How does a protein grip a surface where greasy and charged side chains lie side by side? Covering a leucine releases water favorably, but burying an arginine or a carboxylate is costly unless a polar partner takes the water's place. This is the problem at a site of helix, strand and loop on 2-amino-4-hydroxy-6-hydroxymethyldihydropteridine pyrophosphokinase from Acidobacteriota.

The target sequence is: MPKAAIALGSNLGDRQEHLSQAIQQLSTFGQVLAVSTFRDTAPVGYLDQPHFLNGACLLETGLTPLILLREMLEIERKMGRNRAIVPQKGPRVLDLDLLLYDDLVLHEHGLTLPHPAMHERLFVLEPLAEIAPEWVHPVLHSTIAELRDSLS

The starting binder is this nanobody: QVQLQESGGGLVQAGGSLRLSCAVSGSLSSDNIMDWYRQAPGKQRELVASLLPTGITYYADSVKGRFTITRDNAKNTVYLQMNSLKPEDTAVYYCHAIDLALHRGRDDGYYWGQGTQVTVSS

The predicted pose of the binder on its target:
Amino acid sequence: MPKAAIALGSNLGDRQEHLSQAIQQLSTFGQVLAVSTFRDTAPVGYLDQPHFLNGACLLETGLTPLILLREMLEIERKMGRNRAIVPQKGPRVLDLDLLLYDDLVLHEHGLTLPHPAMHERLFVLEPLAEIAPEWVHPVLHSTIAELRDSLS
Amino acid sequence: QVQLQESGGGLVQAGGSLRLSCAVSGSLSSDNIMDWYRQAPGKQRELVASLLPTGITYYADSVKGRFTITRDNAKNTVYLQMNSLKPEDTAVYYCHAIDLALHRGRDDGYYWGQGTQVTVSS
């Protein structure tokens, strides 16, 4: 069964509860193998928004990458990503990002794996290194722990 | 600015058919997900049908075999063909788009239409 690494974030409302509910929803698509601790991170660049709570989880799933992405987007929508009337930038109840899917390198249909920015984001790498430090990034050929240390 | 405009709703008797249309204007990437949602009175908005950029379709269990989502790229229009309609299908139907080229920014790429009412009489 394929293994996926997923980043989670929330900066609106009960952030802890939102991340916990997201993980519960993800478990309906497979087995959650690990969940990191959640970390409070300050916004960077845009100071006029609340702090994020960030984490990562590992999911063993039979879903293909694009189908998994579709389900993750529906979890985000159900948790309150509502732009029906006025589309604008703002705080997010829940953000889910697909980071890795086994060692797959994929660049099609608007989906890129590994996530193209994960190696630049300490708020992704710190929680992911907690639960998967030895996972090798299939493009950069470095472990998650090594990528985290390169930003420290 | 991407805008979605639904049409084709109305009153129909049970067992009947309707085709909803969603006209897409603006710069929506070809790498998109097009959805239909519906919201009945007193209920949460639910996904009815989804069309992925691969051409794969998803349907809620309650509409499988009765509803079909399609796209006409020449007209920039997405359709929902609704057959064998039941009173339980009564709802406001919303067109929804996710621009996967923009989703990476956390803030952009989600668009909703204003909705079109479908009423199925018994």
């Amino acid at each position: 069964m394929p293994k996926a690494a997923i980043a989670l974030g929330s900066n609106l409302g009960d952030r802890q509860e939102h991340l916990s509910q997201a993980i519960q929803q993800l478990s309906t698509f497979g087995q959650v193998l690990a969940v990191s601790t959640f970390r409070d991170t300050a916004p960077v660049g845009y100071l006029d928004q609340p702090h994020f709570l960030n984490g990562a989880c590992l999911l063993e799933t039979g879903l293909t990458p694009l189908i998994l992405l579709r389900e993750m987007l529906e979890i985000e929508r159900k948790m309150g990503r509502n732009r029906a009337i006025v589309p604008q930038k703002g705080p997010r109840v829940l953000d889910l990002d697909l980071l890795l899917y086994d060692d797959l390198v994929l660049h099609e249909h608007g989906l890129t794996l590994p996530h193209p920015a994960m190696h630049e984001r300490l708020f992704v790498l710190e929680p992911l290194a907690e639960i998967a430090p030895e996972w090798v990034h299939p493009v950069l050929h470095s472990t998650i722990a090594e990528l985290r240390d390169s930003l420290s | 600015q991407v805008q979605l405009q639904e049409s084709g709703g109305g009153l129909v008797q049970a067992g009947g058919s309707l085709r909803l249309s969603c006209a897409v204007s603006g710069s929506l990437s070809s790498d998109n997900i097009m959805d239909w949602y519906r919201q009945a009175p007193g209920k949460q908005r639910e996904l009815v049908a989804s069309l992925l950029p691969t051409g794969i379709t998803y349907y809620a269990d309650s509409v499988k075999g009765r509803f079909t989502i399609t796209r006409d790229n020449a007209k920039n229009t997405v359709y929902l063909q609704m057959n064998s309609l039941k009173p339980e299908d009564t709802a406001v139907y919303y067109c929804h788009a996710i621009d996967l080229a923009l989703h990476r920014g956390r803030d952009d790429g989600y668009y909703w239409g204003q909705g079109t009412q479908v009423t199925v009489s018994s």

All complexes here are computed models, and all outcomes are predictions rather than measurements. Numbering is sequential along each chain, not by an antibody scheme.

## L52S

Does the L52S mutant retain, exceed or fall short of the starting design's binding? It is predicted to fall far short.

In CDR2, the binder's L52 rests against target L66 and R70. Serine is too short and polar to offer the same greasy surface, which probably explains the loss, though the mutant cannot be placed reliably on the target. Leucine stays.

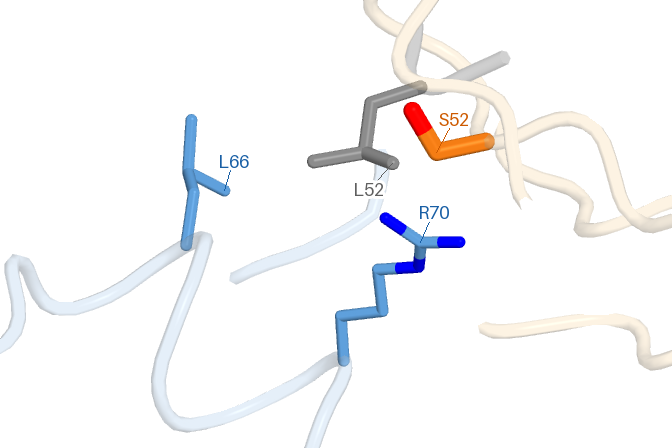
L52S beside target L66 and R70, with the old side chain gray, the new one orange and target residues blue. The close-ups each come from a single predicted structure, whose polar contacts are dashed; the text follows the consensus of the predictions, so the two can differ.

## D31S and H103F

Is D31S with H103F affinity-enhancing, affinity-reducing or affinity-neutral? Strongly affinity-reducing, by prediction.

The binder's D31 in CDR1 lies against target H109 and G110, while its H103 in CDR3 meets target L73. The mutations remove a charge and a ring that can hydrogen bond. Either could matter, and no dependable structure emerges. Neither is kept.

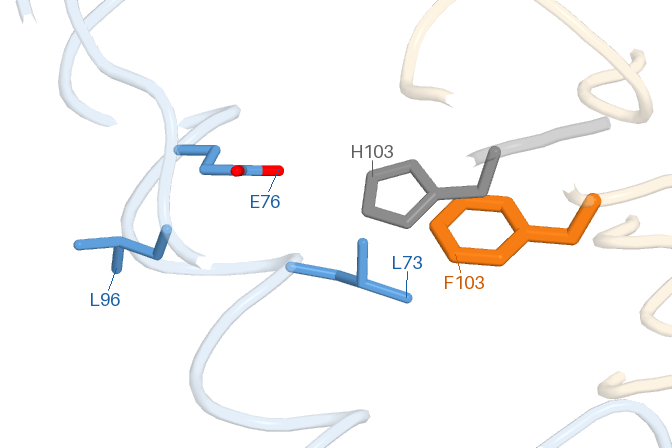
H103F near target L73, E76 and L96.

## L100M

What is L100M likely to do to binding? Likely diminish it, so the starting design stands.

The binder's L100 in CDR3 sits against target G110. Methionine is also hydrophobic, but unbranched and more flexible, so it may fit this loop less snugly. Where the mutant would sit is uncertain.

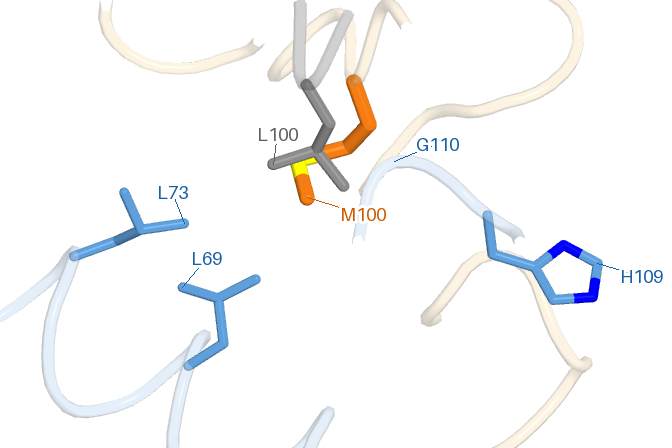
L100M among target L69, L73, H109 and G110.

## L102A and H103Y

Does L102A with H103Y match, beat or trail the best design so far? It trails far behind in predicted binding and is dropped.

Both mutations lie in CDR3, where L102 has no lasting target contact and H103 touches target L73. A larger ring at 103 again accompanies a large loss, hinting that histidine fits better. However, neither ring is tested alone, and this mutant has no clear placement.

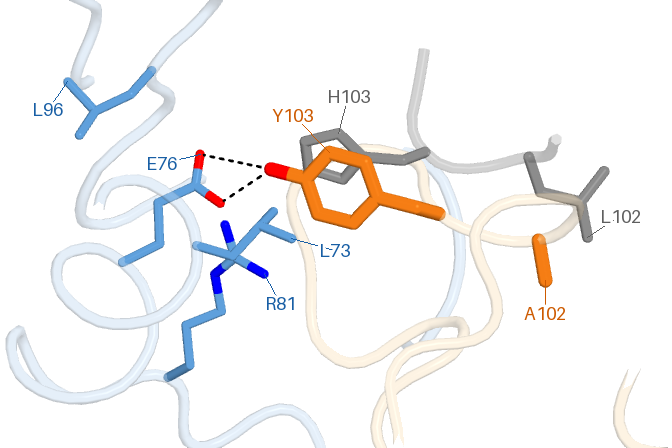
H103Y and L102A with target L73, E76, R81 and L96.

## S50R and R104Y

Do S50R and R104Y together enhance affinity, reduce it or leave it alone? They are predicted to reduce it greatly.

The binder's S50 in CDR2 hydrogen bonds to target R70, and its R104 in CDR3 leans on target P116. Arginine at 50 would bring bulk and positive charge toward another arginine, while tyrosine removes the charge at 104. Either could explain why no trustworthy complex forms in the model. Both are discarded.

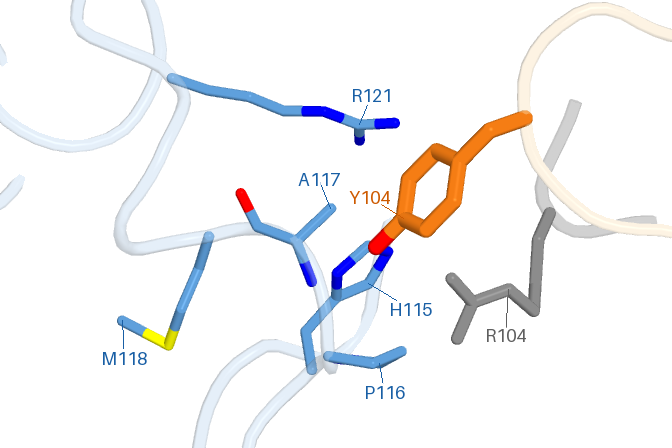
R104Y, laid onto the earlier design's pose, near target H115, P116 and R121.

## I98V and D108S

What are I98V and D108S likely to do to binding? Likely weaken it, and neither is carried forward.

In CDR3, I98 presses against target L73, whereas D108 has no consistent partner. Valine is a carbon shorter and may cover that leucine less well. This remains an inference, since the mutations come together and the mutant's position is unresolved.

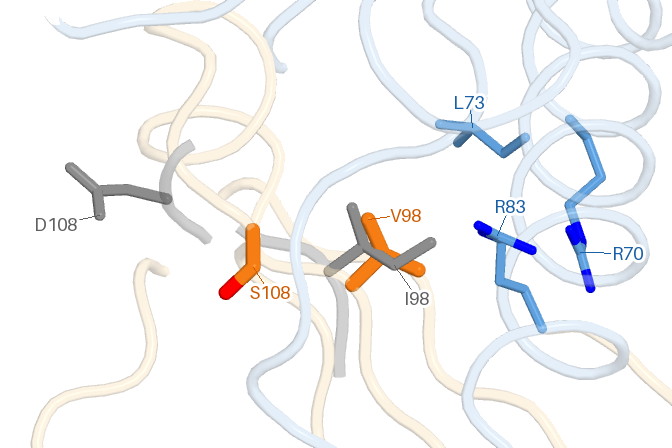
I98V and D108S with target R70, L73 and R83.

## Y58E

Does Y58E retain, exceed or fall short of the binding of the best design so far? It falls far short in the prediction.

The binder's Y58 in CDR2 only grazes target E71. Glutamate would put one negative charge near another, so repulsion is a reasonable guess, although there is no reliable mutant structure to confirm it. The mutation is rejected.

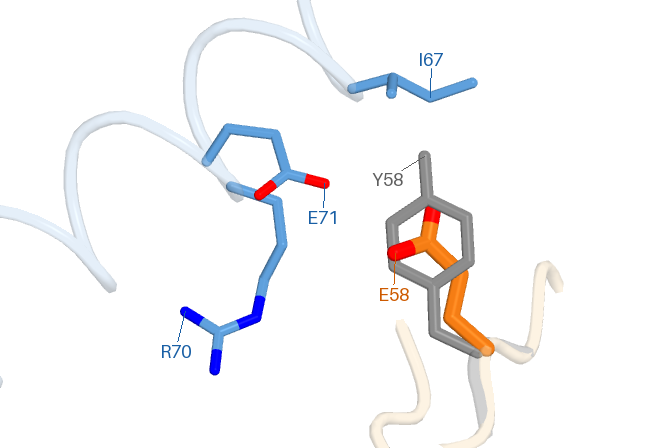
Y58E, laid onto the earlier design's pose, beside target I67, R70 and E71.

## I33R and D35E

Is I33R with D35E affinity-enhancing, affinity-reducing or affinity-neutral? It is computed to be sharply affinity-reducing.

Both CDR1 residues attend to target R70: I33 lies against it and D35 forms a salt bridge with it. Arginine at 33 could repel it, and glutamate at 35 keeps the charge but may misplace it. The mutant finds no convincing arrangement, and the original pair stays.

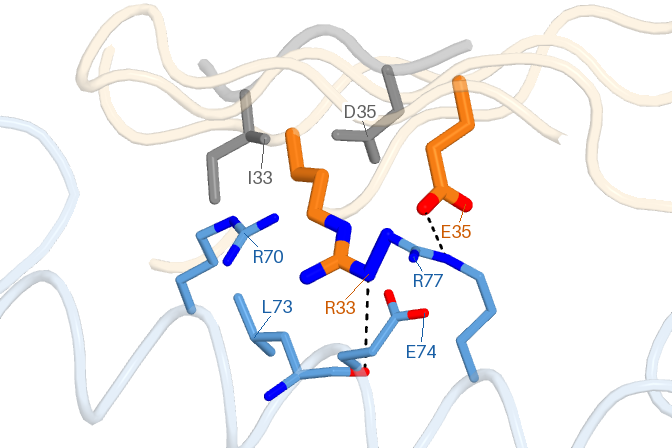
I33R and D35E facing target R70, L73, E74 and R77.

## D35F and I98T

What are D35F and I98T likely to do to binding? Likely diminish it a great deal.

Phenylalanine in CDR1 cannot replace the salt bridge from D35 to target R70. Threonine in CDR3 brings a hydroxyl to where I98 meets target L73. Both look like chemical mismatches, though their shares are unknown and the binding mode is uncertain. The starting design remains the best design so far.

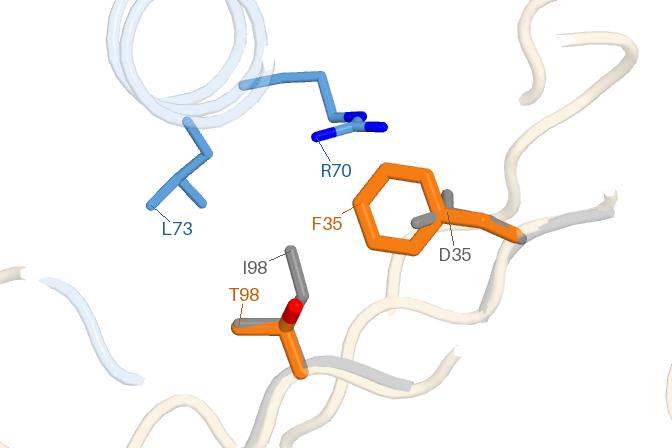
I98T and D35F, laid onto the earlier design's pose, with target R70 and L73.

## R104F and R106N

Does R104F with R106N bind as well as the best design so far, better or worse? Far worse, according to the prediction.

In CDR3, R104 touches target P116, while R106 forms salt bridges with target D95 and D97 and a backbone hydrogen bond with target R92. Removing both positive charges near these acids may unmoor the loop. The mutant lacks a well-defined position and is set aside.

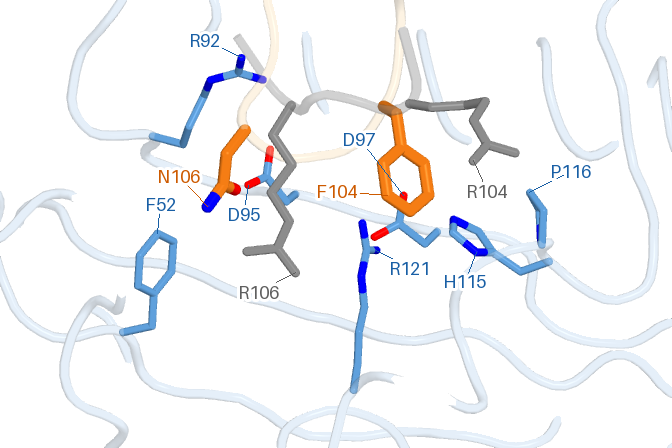
R106N and R104F, laid onto the earlier design's pose, near target R92, D95, D97 and P116.

## T54G

Is T54G affinity-enhancing, affinity-reducing or affinity-neutral? Strongly affinity-enhancing, by prediction, and this mutant becomes the best design so far.

The binder's T54 in CDR2 touches target L66 and H109, whereas glycine keeps no regular contact. The contacts therefore do not explain the gain. Glycine may relieve crowding or allow a backbone turn that threonine resists.

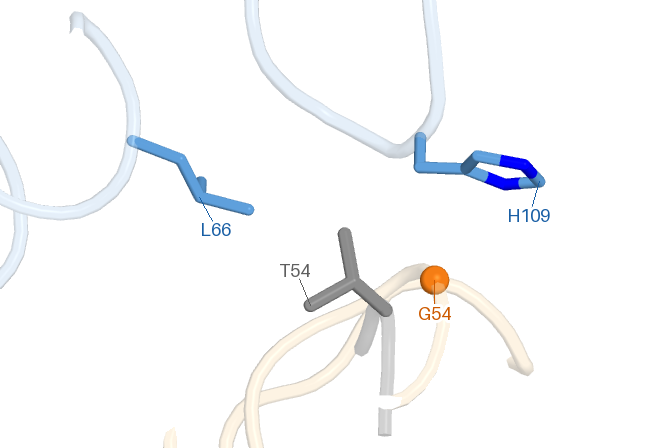
T54G next to target L66 and H109.

## Y58L and D108R

What are Y58L and D108R likely to do to the binding of the T54G design? Likely enhance it, and both are carried forward.

In that design, Y58 of CDR2 hydrogen bonds to target E71. Leucine gives this up and settles against target I67 and R70, offering a nonpolar surface where the earlier glutamate offered charge. In CDR3, D108 has no settled partner and R108 just brushes target Q88, but the charge reversal may suit the nearby acids. Binder L52 also gains contact with target I67, and binder R106 gains a salt bridge to target D97. Neither mutation can claim the improvement alone.

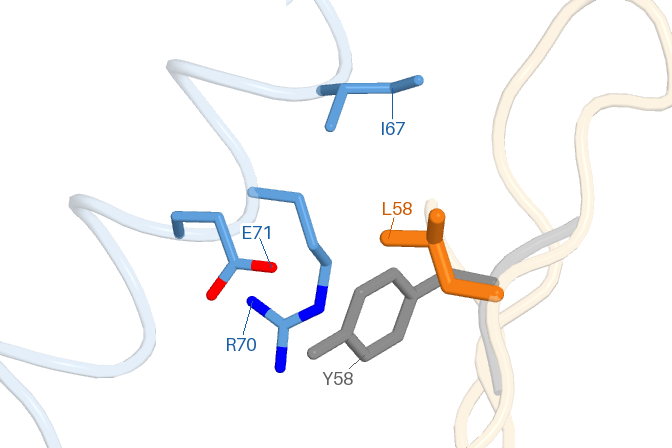
Y58L with target I67, R70 and E71.

## N32A and L52F

Does N32A with L52F retain, exceed or fall short of the binding of the best design so far? It is expected to fall short and is not kept.

Position 32 in CDR1 has no stable target contact either way. In CDR2, F52 still meets target L66 and R70 but loses I67, and the binder shifts. Its P53 gains a backbone hydrogen bond to target H109, while its D31 and I33 leave target H109 and R70, respectively. The ring may be too bulky for leucine's place.

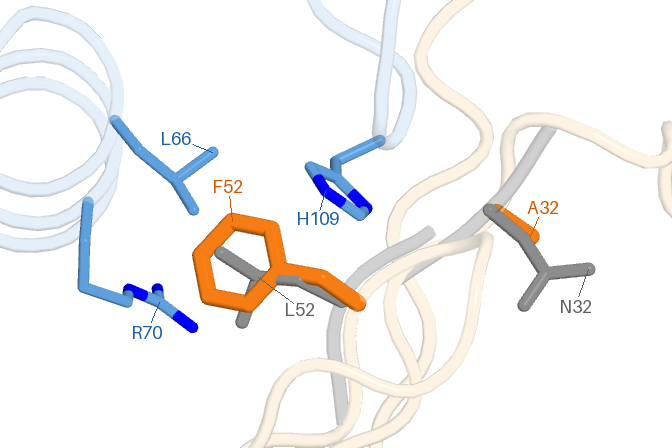
L52F and N32A, with the old binder laid onto the new pose, near target L66, R70 and H109.

## R106P and Y110S

Is R106P with Y110S affinity-enhancing, affinity-reducing or affinity-neutral? Affinity-enhancing in the model, so both CDR3 mutations join the best design so far.

The binder's R106 forms salt bridges with target E76, D95 and D97, but sits close to the positive target R92. Proline surrenders those bridges and makes a backbone hydrogen bond to R92. Serine at 110 loses only a glancing touch on target L73.

The binder shifts, bringing its L100 against target H109 and its H103 against target L69 and L111, while losses include the hydrogen bond from its S50 to target R70. Binder R108 now pairs with the same acids, which may make R106 dispensable. The earlier R106N mutant has no such substitute and also lacks R104.

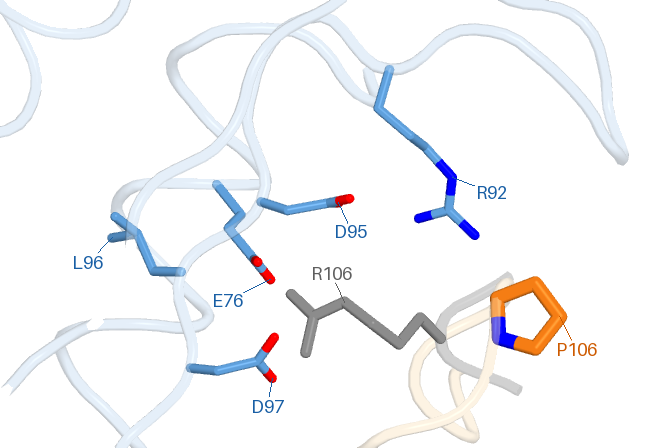
R106P among target E76, R92, D95, L96 and D97.

## L52F and S110E

What are L52F and S110E likely to do to binding? Likely diminish it, so neither is adopted.

In CDR3, S110 has no persistent contact and E110 only skims target R77. In CDR2, F52 again loses target I67, and the binder again shifts, pulling its D31 off target H109 and its I33 off target R70. The same pattern with a different companion mutation points toward phenylalanine, without isolating it.

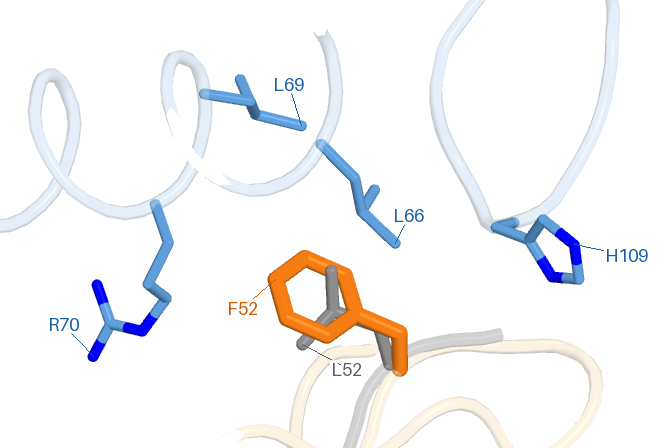
L52F, with the old binder laid onto the new pose, beside target L66, L69, R70 and H109.

## P53H and R104H

Does P53H with R104H match, beat or trail the best design so far? Its predicted binding trails by a wide margin.

In CDR2, P53 nestles against target L66 and H109, whereas histidine scarcely reaches L66. In CDR3, R104 by now hydrogen bonds to target H115 and to the backbone of target L98 and T112. The shorter histidine keeps only the contact with target P116, and binder R108 loses its salt bridge to target D95. Either mutation could be costly, and both are dropped.

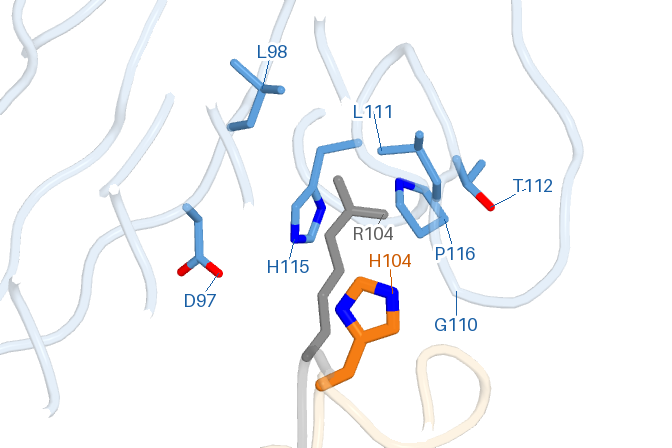
R104H near target L98, T112, H115 and P116.

## D31R and P106M

Is D31R with P106M affinity-enhancing, affinity-reducing or affinity-neutral? It is predicted to be strongly affinity-reducing, and neither mutation is kept.

In CDR1, position 31 moves from target H109 to G110. In CDR3, methionine loses proline's backbone hydrogen bond to target R92. The binder shifts, and although its S50 and L58 regain contacts, its L100 and H103 lose target H109 and L69, respectively. Unseating CDR3 plausibly outweighs those gains, whichever mutation causes it.

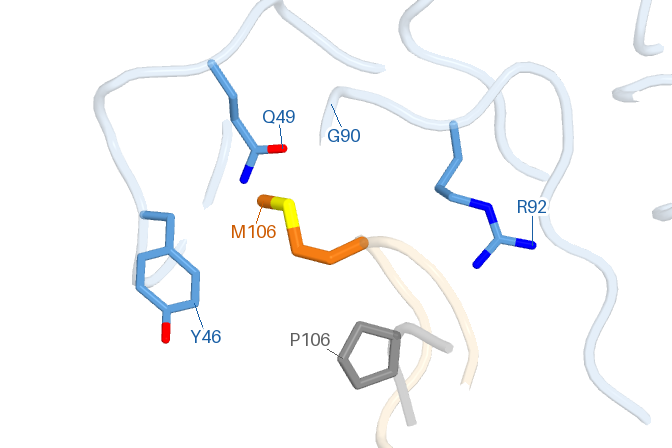
P106M with target Y46, Q49, G90 and R92.

## What the target wants

The best design overall carries T54G, Y58L, R106P, D108R and Y110S. It is predicted to bind far better than the start, and its interface is modelled with confidence.

Its sequence is: QVQLQESGGGLVQAGGSLRLSCAVSGSLSSDNIMDWYRQAPGKQRELVASLLPGGITLYADSVKGRFTITRDNAKNTVYLQMNSLKPEDTAVYYCHAIDLALHRGPDRGSYWGQGTQVTVSS

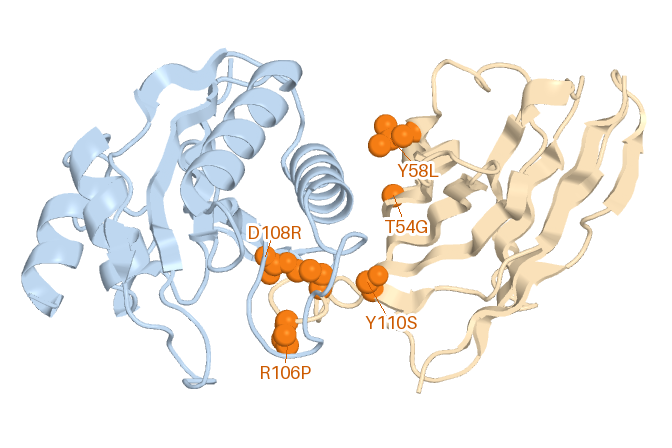
The whole final complex, with the target pale blue, the binder pale orange and side chains that differ from the start as orange spheres.

The predictions favor a binder that surrounds target R70, with an acid at 35 to pair with its charge and aliphatic side chains at 33 and 52 alongside. The framework contributes too: Y37 hydrogen bonds to target R70 and E74, while W112 and the backbone of R45 engage target R77. In CDR2, L52, P53 and I56 cover the patch at target L66 and I67. Glycine at 54 is the only gain traced to a single mutation.

In CDR3, the favored design places I98 on target L73, L100 on target H109 and H103 against target L69 and L111. It uses a long hydrogen bond donor, R104, to reach the target backbone, and R108 to pair with target E76, D95 and D97. With these present, proline suits position 106.

The predictions argue against serine at binder position 52, methionine at 100 and glutamate at 58. Less directly, the paired mutations warn against large rings at 52 and 103, positive charge beside target R70, and replacing the binder's D35, P53, I98 or R104.